# Side-chain changes in a minibinder against a bacterial DUF2267 protein

The surface covered by this 67-residue minibinder was a mostly helical patch on a bacterial DUF2267 domain-containing protein, where alanine, isoleucine and leucine lay among polar and often acidic side chains. Every structure and binding effect described here was predicted by computation rather than measured.

Target sequence: MEYEKFVDAADSLPFIPDRETADAAVKAVLGILASKLEDEQAHQLSDSLPEPLNYERLHSHQIRKLPISADEYIAVICEQFKLDDIQASELIQETLRVTKEAVKDKINEFTSRLPADWSALIEAA

Starting binder sequence: SRALERLKFQRVVLLFFYKAGTLNEPKAQRFERLFDAVEARHGHDGEVRREFRELRELFEEYRRALQ

Predicted complex (target, then binder):
Amino acid sequence: MEYEKFVDAADSLPFIPDRETADAAVKAVLGILASKLEDEQAHQLSDSLPEPLNYERLHSHQIRKLPISADEYIAVICEQFKLDDIQASELIQETLRVTKEAVKDKINEFTSRLPADWSALIEAA
Amino acid sequence: SRALERLKFQRVVLLFFYKAGTLNEPKAQRFERLFDAVEARHGHDGEVRREFRELRELFEEYRRALQ
Repeated sequence: MEYEKFVDAADSLPFIPDRETADAAVKAVLGILASKLEDEQAHQLSDSLPEPLNYERLHSHQIRKLPISADEYIAVICEQFKLDDIQASELIQETLRVTKEAVKDKINEFTSRLPADWSALIEAA
Repeated sequence: SRALERLKFQRVVLLFFYKAGTLNEPKAQRFERLFDAVEARHGHDGEVRREFRELRELFEEYRRALQ
């Protein structure tokens, strides 16, 4: 799957002002998700994703372990991109939907290692 | 189907806000606007209508808990 499909999905949202913001949003959503995974799963996730979504880029968030809940995930995206909670959750949903298409059956390997709230979020996407 | 997927996701998000104790009146108003928009565009679709009814019932339960 091409990286442009990730950016296109985010850019399609009416509240995303430009493609540069869409690009940053994809990276932020997936970087925070990677921060919840153990190093092995973060490697496996990045191996299933196109450049520039490589382990080194996603790993930068893992330097600071982020013990956040799924509602805090939404809140971080609200703050970073100046979105309300509905907008932020829709951005997360679109990005996770494309991620699930990219990783296919491997998604279950990631969700089985996550807290229940994170697993529910990803499965609903 | 896309509308249904959005509703199911928003149900999960609403539950997160409720369980975390972070559901407030501004958020509730945003959910209300979402519900109104979905009903206006997709209220004719039986599966969307069923999911919408379940979500609205849950929302009203949580909103009463804010009082």

The binder met the target through its first two helices. Each candidate was made from and compared with the reference, the best design up to that point. All changes were in the binder, and residues numbered 70 or higher belong to the target.

1. The first candidate had isoleucine in place of Phe9, whose ring reached from helix 1 to the target's Ser89, Gln93, Leu121, Ala124 and Ala125. It was predicted to bind far worse. No reliable placement on the target emerged, perhaps because a shorter, branched side chain could not fill the ring's space.

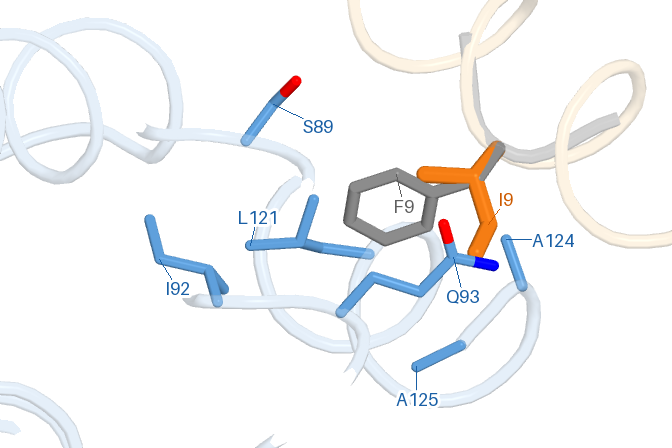
Isoleucine (orange) in place of Phe9 (gray), laid onto the reference pose, with target Ser89, Gln93, Leu121 and their neighbors in blue. Each close-up shows one of several predicted models, with close polar atoms joined by dashes; the discussion ignores those that don't recur across predictions.

2. Tryptophan in place of Phe9 enlarged the ring that lay against Ser89, Gln93 and Leu121. The change was computed to be strongly unfavorable. Tryptophan kept the old contacts, reached Ile92 and hydrogen-bonded to Ser89, but the binder's Glu5 lost its backbone hydrogen bond to Gln93. The added bulk may have nudged helix 1 out of position.

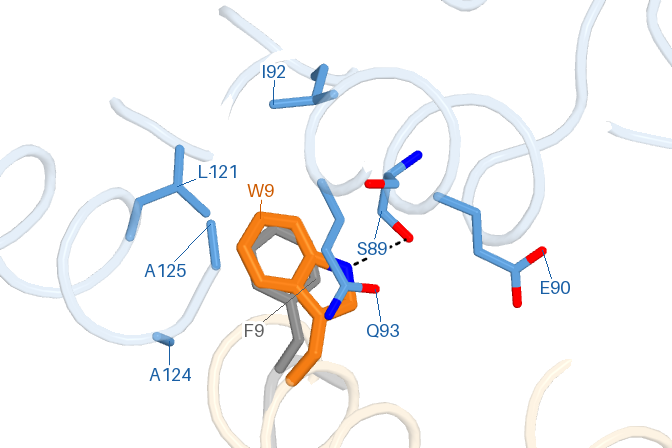
Tryptophan in place of Phe9, with target Ser89, Ile92, Gln93 and Leu121.

3. Two changes came together: methionine in place of Arg6, which formed a salt bridge with Glu90, and methionine in place of Val12, which rested on Ala124. Predicted binding was much worse, and the binder's position became uncertain. A lost charge pair, crowding near Ala124 or both could have been responsible.

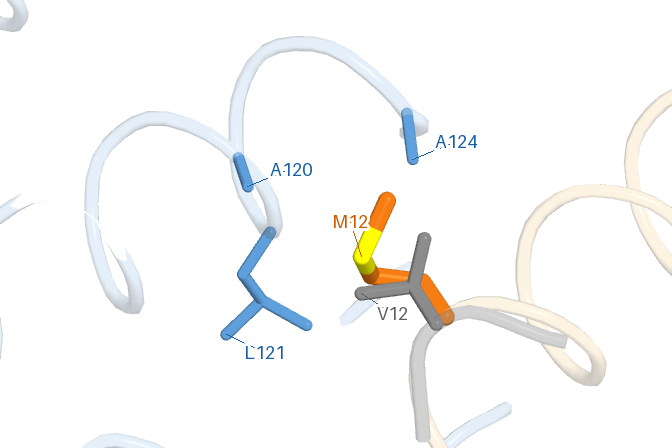
Methionine in place of Val12, with target Ala120, Leu121 and Ala124.

4. On helix 2, valine went in place of Lys27, which leaned against Asp85. This was computed to be highly unfavorable, and no dependable model of the complex resulted. A long, positive side chain probably suited this acidic neighborhood better, and valine is also a poorer helix former.

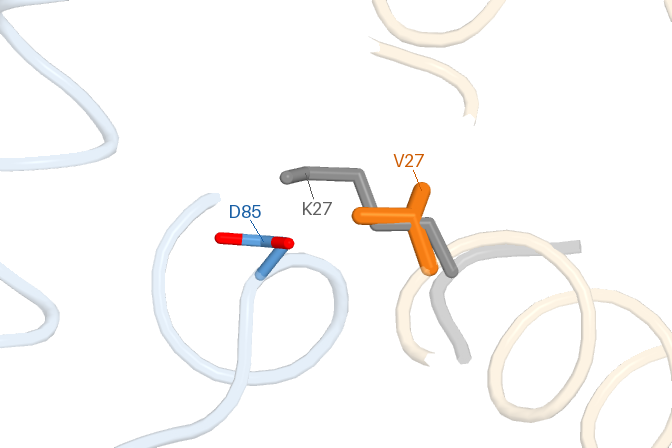
Valine in place of Lys27, with target Asp85.

5. Phenylalanine was tried in place of Leu34, a helix 2 residue that only grazed Ile86. The candidate was predicted to bind better and became the reference. The ring settled against Ile86, suggesting that its greater reach covered nonpolar surface that leucine had left open.

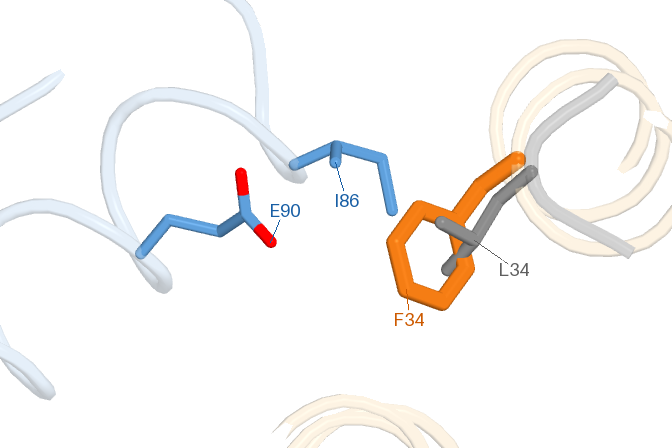
Phenylalanine in place of Leu34, with target Ile86 and Glu90.

6. Arginine in place of Phe9 brought a charge to the position that touched Leu121, Ala124 and Ala125. The prediction was for far worse binding. The binder could not be placed with confidence, plausibly because burying a charge among those nonpolar residues is costly.

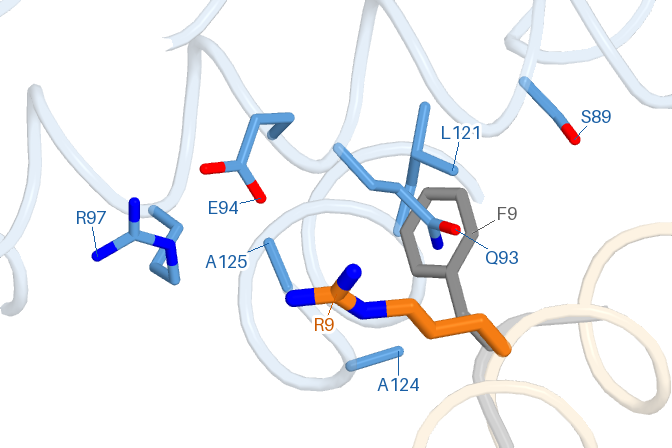
Arginine in place of Phe9, with target Ser89, Gln93, Leu121 and Ala124.

7. This candidate carried arginine in place of Phe17, a helix 1 ring lying across Asp71, Ile74 and Asp85. It was predicted to bind worse. Arginine formed salt bridges with both aspartates, and the binder's Thr22 and Lys27 gained polar links to Asp71. However, position 17 left Ile74, Val13 left Ser89 and Lys27 left Asp85. The new charge pairs apparently did not repay the lost packing.

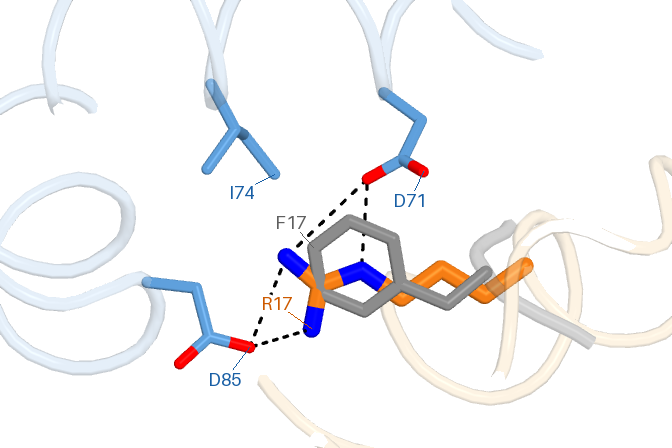
Arginine in place of Phe17, with target Asp71, Ile74 and Asp85.

8. Glycine in place of Ala20 removed a methyl group that touched Asp71. The change was computed to be unfavorable. Glycine made no lasting contact with the target, and its flexibility may also have loosened helix 1.

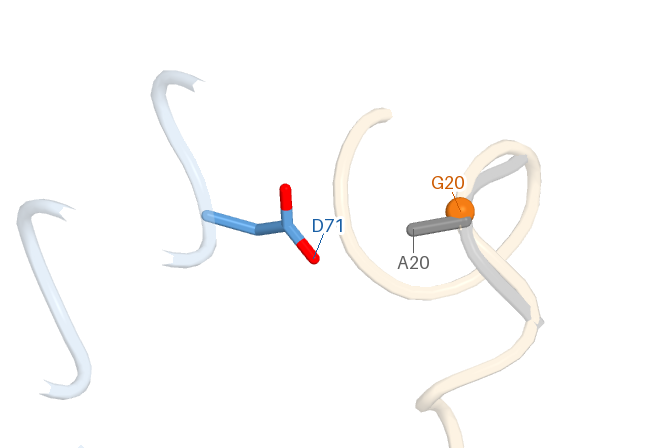
Glycine in place of Ala20, with target Asp71.

9. Asparagine went in place of Val13, which sat against Ile74 and Ser89. This candidate was predicted to bind much worse. It had no trustworthy bound arrangement, possibly because a polar amide would have had to shed water to lie beside Ile74.

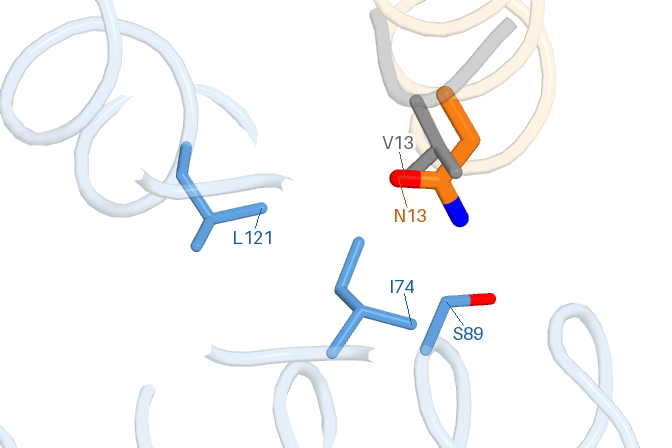
Asparagine in place of Val13, with target Ile74, Ser89 and Leu121.

10. Isoleucine in place of Phe16 shrank a helix 1 side chain that contacted Ala70, Asp117 and Leu121. Computed to be favorable, the change joined Phe34 in the reference. Isoleucine kept Ala70 and Leu121 and traded Asp117 for Asp71, while the binder's Val12 gained Ala120. The smaller side chain may have let the helix sit more snugly.

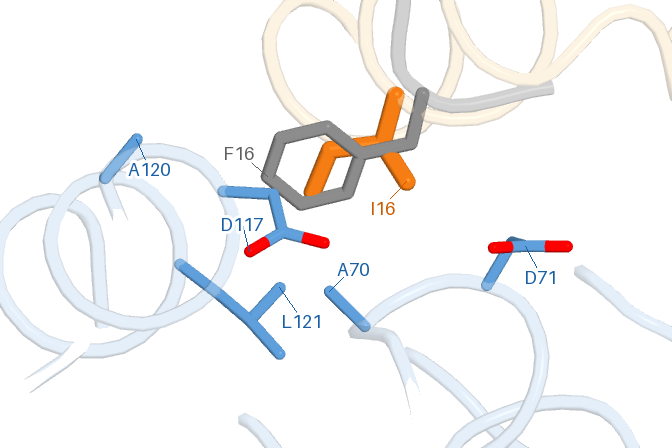
Isoleucine in place of Phe16, with target Ala70, Asp71, Asp117 and Leu121.

11. Valine was put in place of Phe9, which bridged from Ser89 and Gln93 to Leu121, Ala124 and Ala125. Binding was predicted to be far worse. Of those residues, valine reached only Ser89 and Gln93, and Glu5 lost its hydrogen bond, although the binder's Gln10 gained Ile86. Valine seemed too short to span the site.

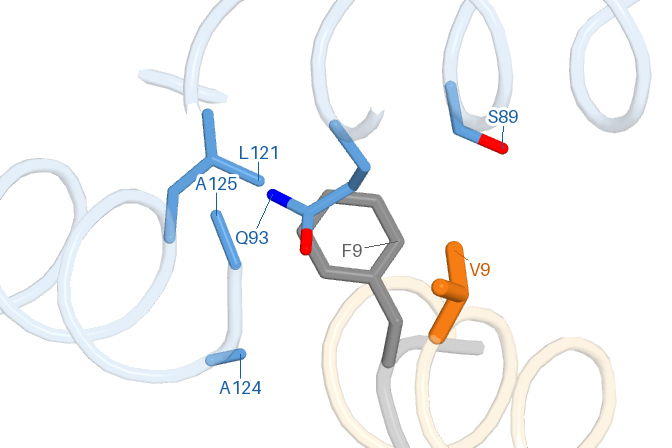
Valine in place of Phe9, with target Ser89, Gln93, Leu121 and Ala124.

12. Glutamine in place of Phe9 offered a flexible, polar side chain to that same cluster around Gln93 and Leu121. It was computed to be unfavorable. Glutamine touched only Gln93 and Ala124, Glu5 lost its hydrogen bond, and Val13 parted from Ile74. Incomplete filling was a likely cause, though the contacts did not explain the milder penalty than valine's.

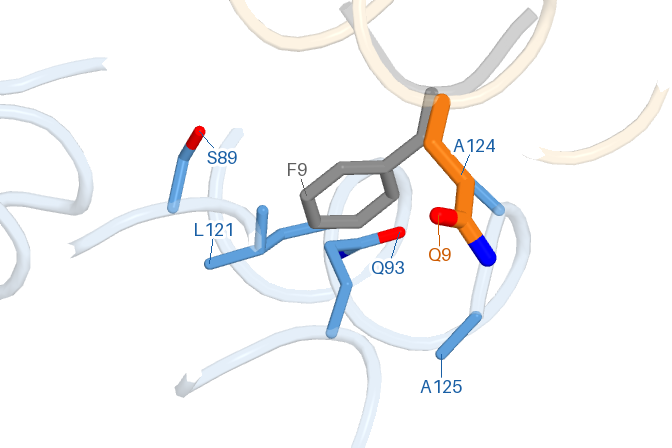
Glutamine in place of Phe9, with target Ser89, Gln93, Leu121 and Ala124.

13. Asparagine went in place of Glu5, which had a backbone hydrogen bond to Gln93. Predicted binding was essentially unchanged, and the reference stayed. The bond survived, as suits an interaction involving the backbone. The binder's Arg2 lost both its salt bridge with Glu94 and its closeness to the like-charged Arg97, effects that may have canceled.

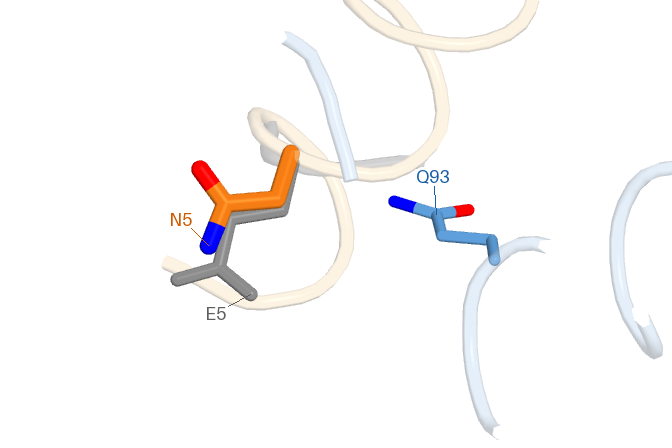
Asparagine in place of Glu5, with target Gln93.

14. This candidate combined lysine in place of Arg6, the partner of Glu90, with isoleucine in place of Phe34, which covered Ile86. The pair was computed to be unfavorable. Lysine lacked the salt bridge and merely brushed Gln93 and Glu94, while isoleucine still met Ile86. Either the missing bridge or the smaller nonpolar surface could have mattered.

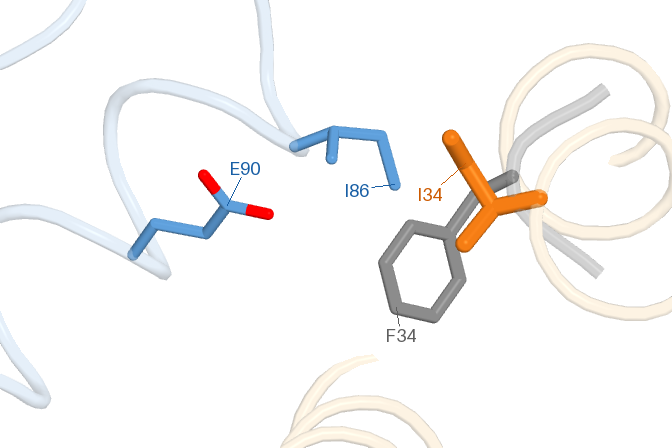
Isoleucine in place of Phe34, with target Ile86 and Glu90.

15. In helix 3, isoleucine went in place of Phe52, which had no persistent contact with the target. The candidate was predicted to bind better and took over as the reference. Isoleucine also stayed off the target, so contacts did not explain the gain; altered packing among the binder's own helices was one possibility.

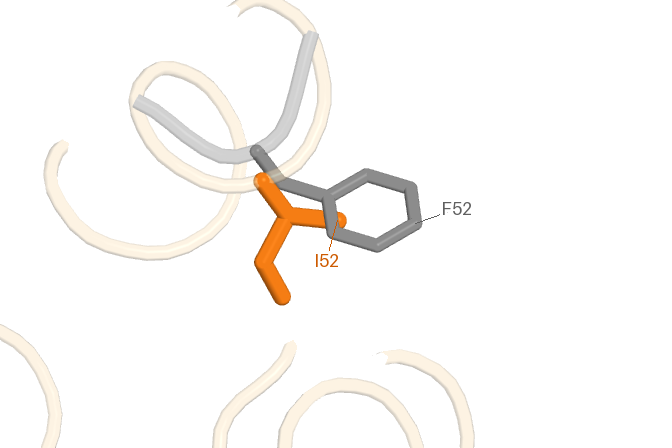
Isoleucine in place of Phe52, with no target residue near enough to draw.

16. Arginine in place of Gln10 lengthened a helix 1 side chain that hydrogen-bonded to Ser89. Worse binding was predicted. Arginine kept that bond, touched Ile86 and paired with Glu90, and Val12 gained Leu121. Yet Val13 lost Ser89 and Phe17 lost Asp71, so making room for arginine may have disturbed packing farther along the helix.

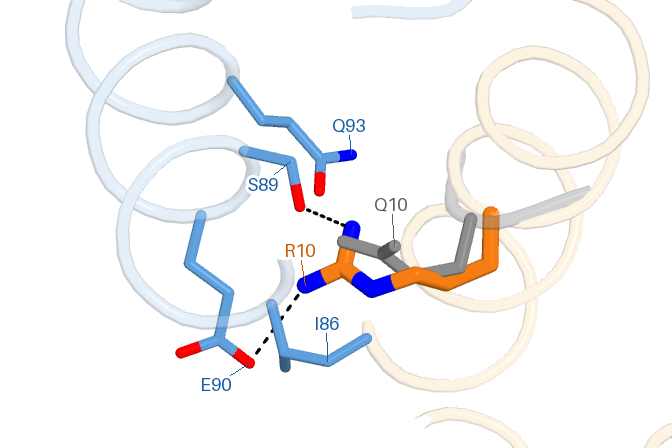
Arginine in place of Gln10, with target Ile86, Ser89 and Glu90.

17. Serine in place of Phe31 and aspartate in place of Phe34 replaced both helix 2 rings on Ile86. Together they were computed to be unfavorable. Serine scarcely reached Ile86, while aspartate remained against it. The binder's Arg30 moved its salt bridge from Asp85 to Asp84, Lys27 paired with Asp85, and Arg6 lay against Glu90. Poorer nonpolar cover for Ile86 was a plausible cause, though neither change was tested alone.

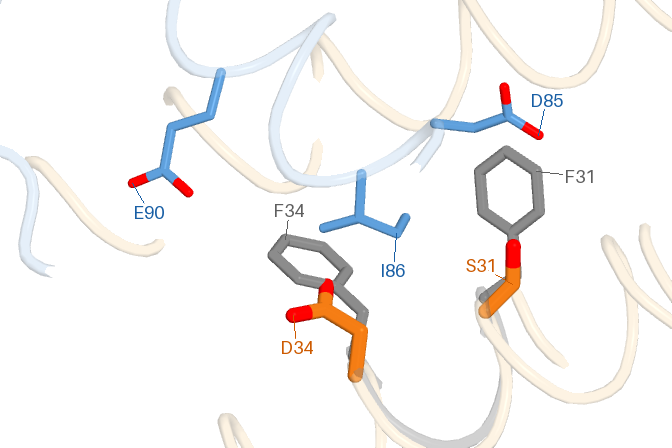
Serine in place of Phe31 and aspartate in place of Phe34, with target Asp85, Ile86 and Glu90.

18. Glutamate in place of Leu15, on helix 1, came with valine in place of Phe59, on helix 3. Neither old residue touched the target consistently. The combination was computed to be favorable, and both changes entered the reference. The new residues made no stable target contacts either, leaving the cause and each one's share unclear.

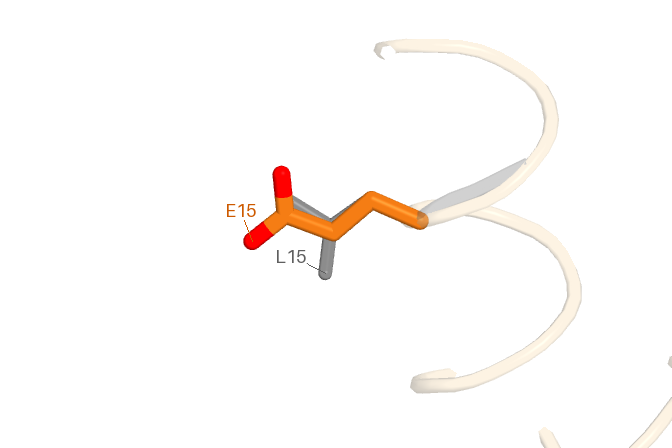
Glutamate in place of Leu15, with no target residue near enough to draw.

19. Tyrosine in place of Glu5 put a ring at the position with the backbone hydrogen bond to Gln93. The candidate was predicted to bind about as well as the reference and was not kept. Tyrosine preserved the bond and lay against Gln93, Arg97 and Ala125, extra contact that apparently added little.

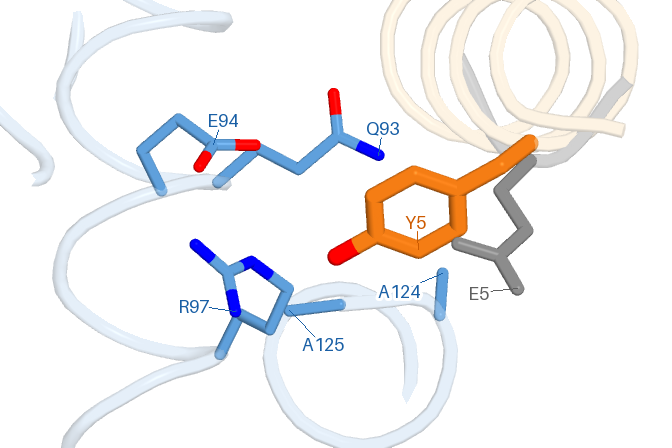
Tyrosine in place of Glu5, with target Gln93, Arg97 and Ala125.

The best design overall was candidate 18, which carried Glu15, Ile16, Phe34, Ile52 and Val59. It was predicted to bind far better than the start, with a confidently modeled interface in which Phe34 touched Glu90 as well as Ile86.

Final binder sequence: SRALERLKFQRVVLEIFYKAGTLNEPKAQRFERFFDAVEARHGHDGEVRREIRELRELVEEYRRALQ

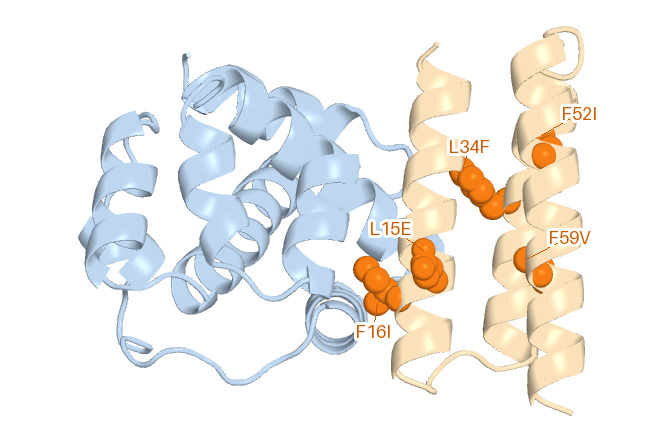
The whole final complex, with the target pale blue, the binder pale orange and side chains that differ from the start as orange spheres.

Against this target, the predictions favored a closely fitted nonpolar face on helix 1: phenylalanine at position 9 between Gln93 and Leu121, valine at 13 and phenylalanine at 17 against Ile74, isoleucine at 16 and alanine at 20. On helix 2 they favored rings at 31 and 34 over Ile86. Around this core, the best design kept Gln10 bonded to Ser89, Arg6 paired with Glu90, and Lys27 and Arg30 beside Asp85, although position 6 was never changed alone and 30 was untested. Position 5 tolerated different side chains, and changes away from the interface also improved predicted binding.

The predictions argued against every tested replacement of Phe9, polar side chains facing Ile74 or Ile86, and shortening Ala20 or Lys27. Despite the target's many acidic residues, they also disfavored adding arginines that gained salt bridges at the expense of existing packing.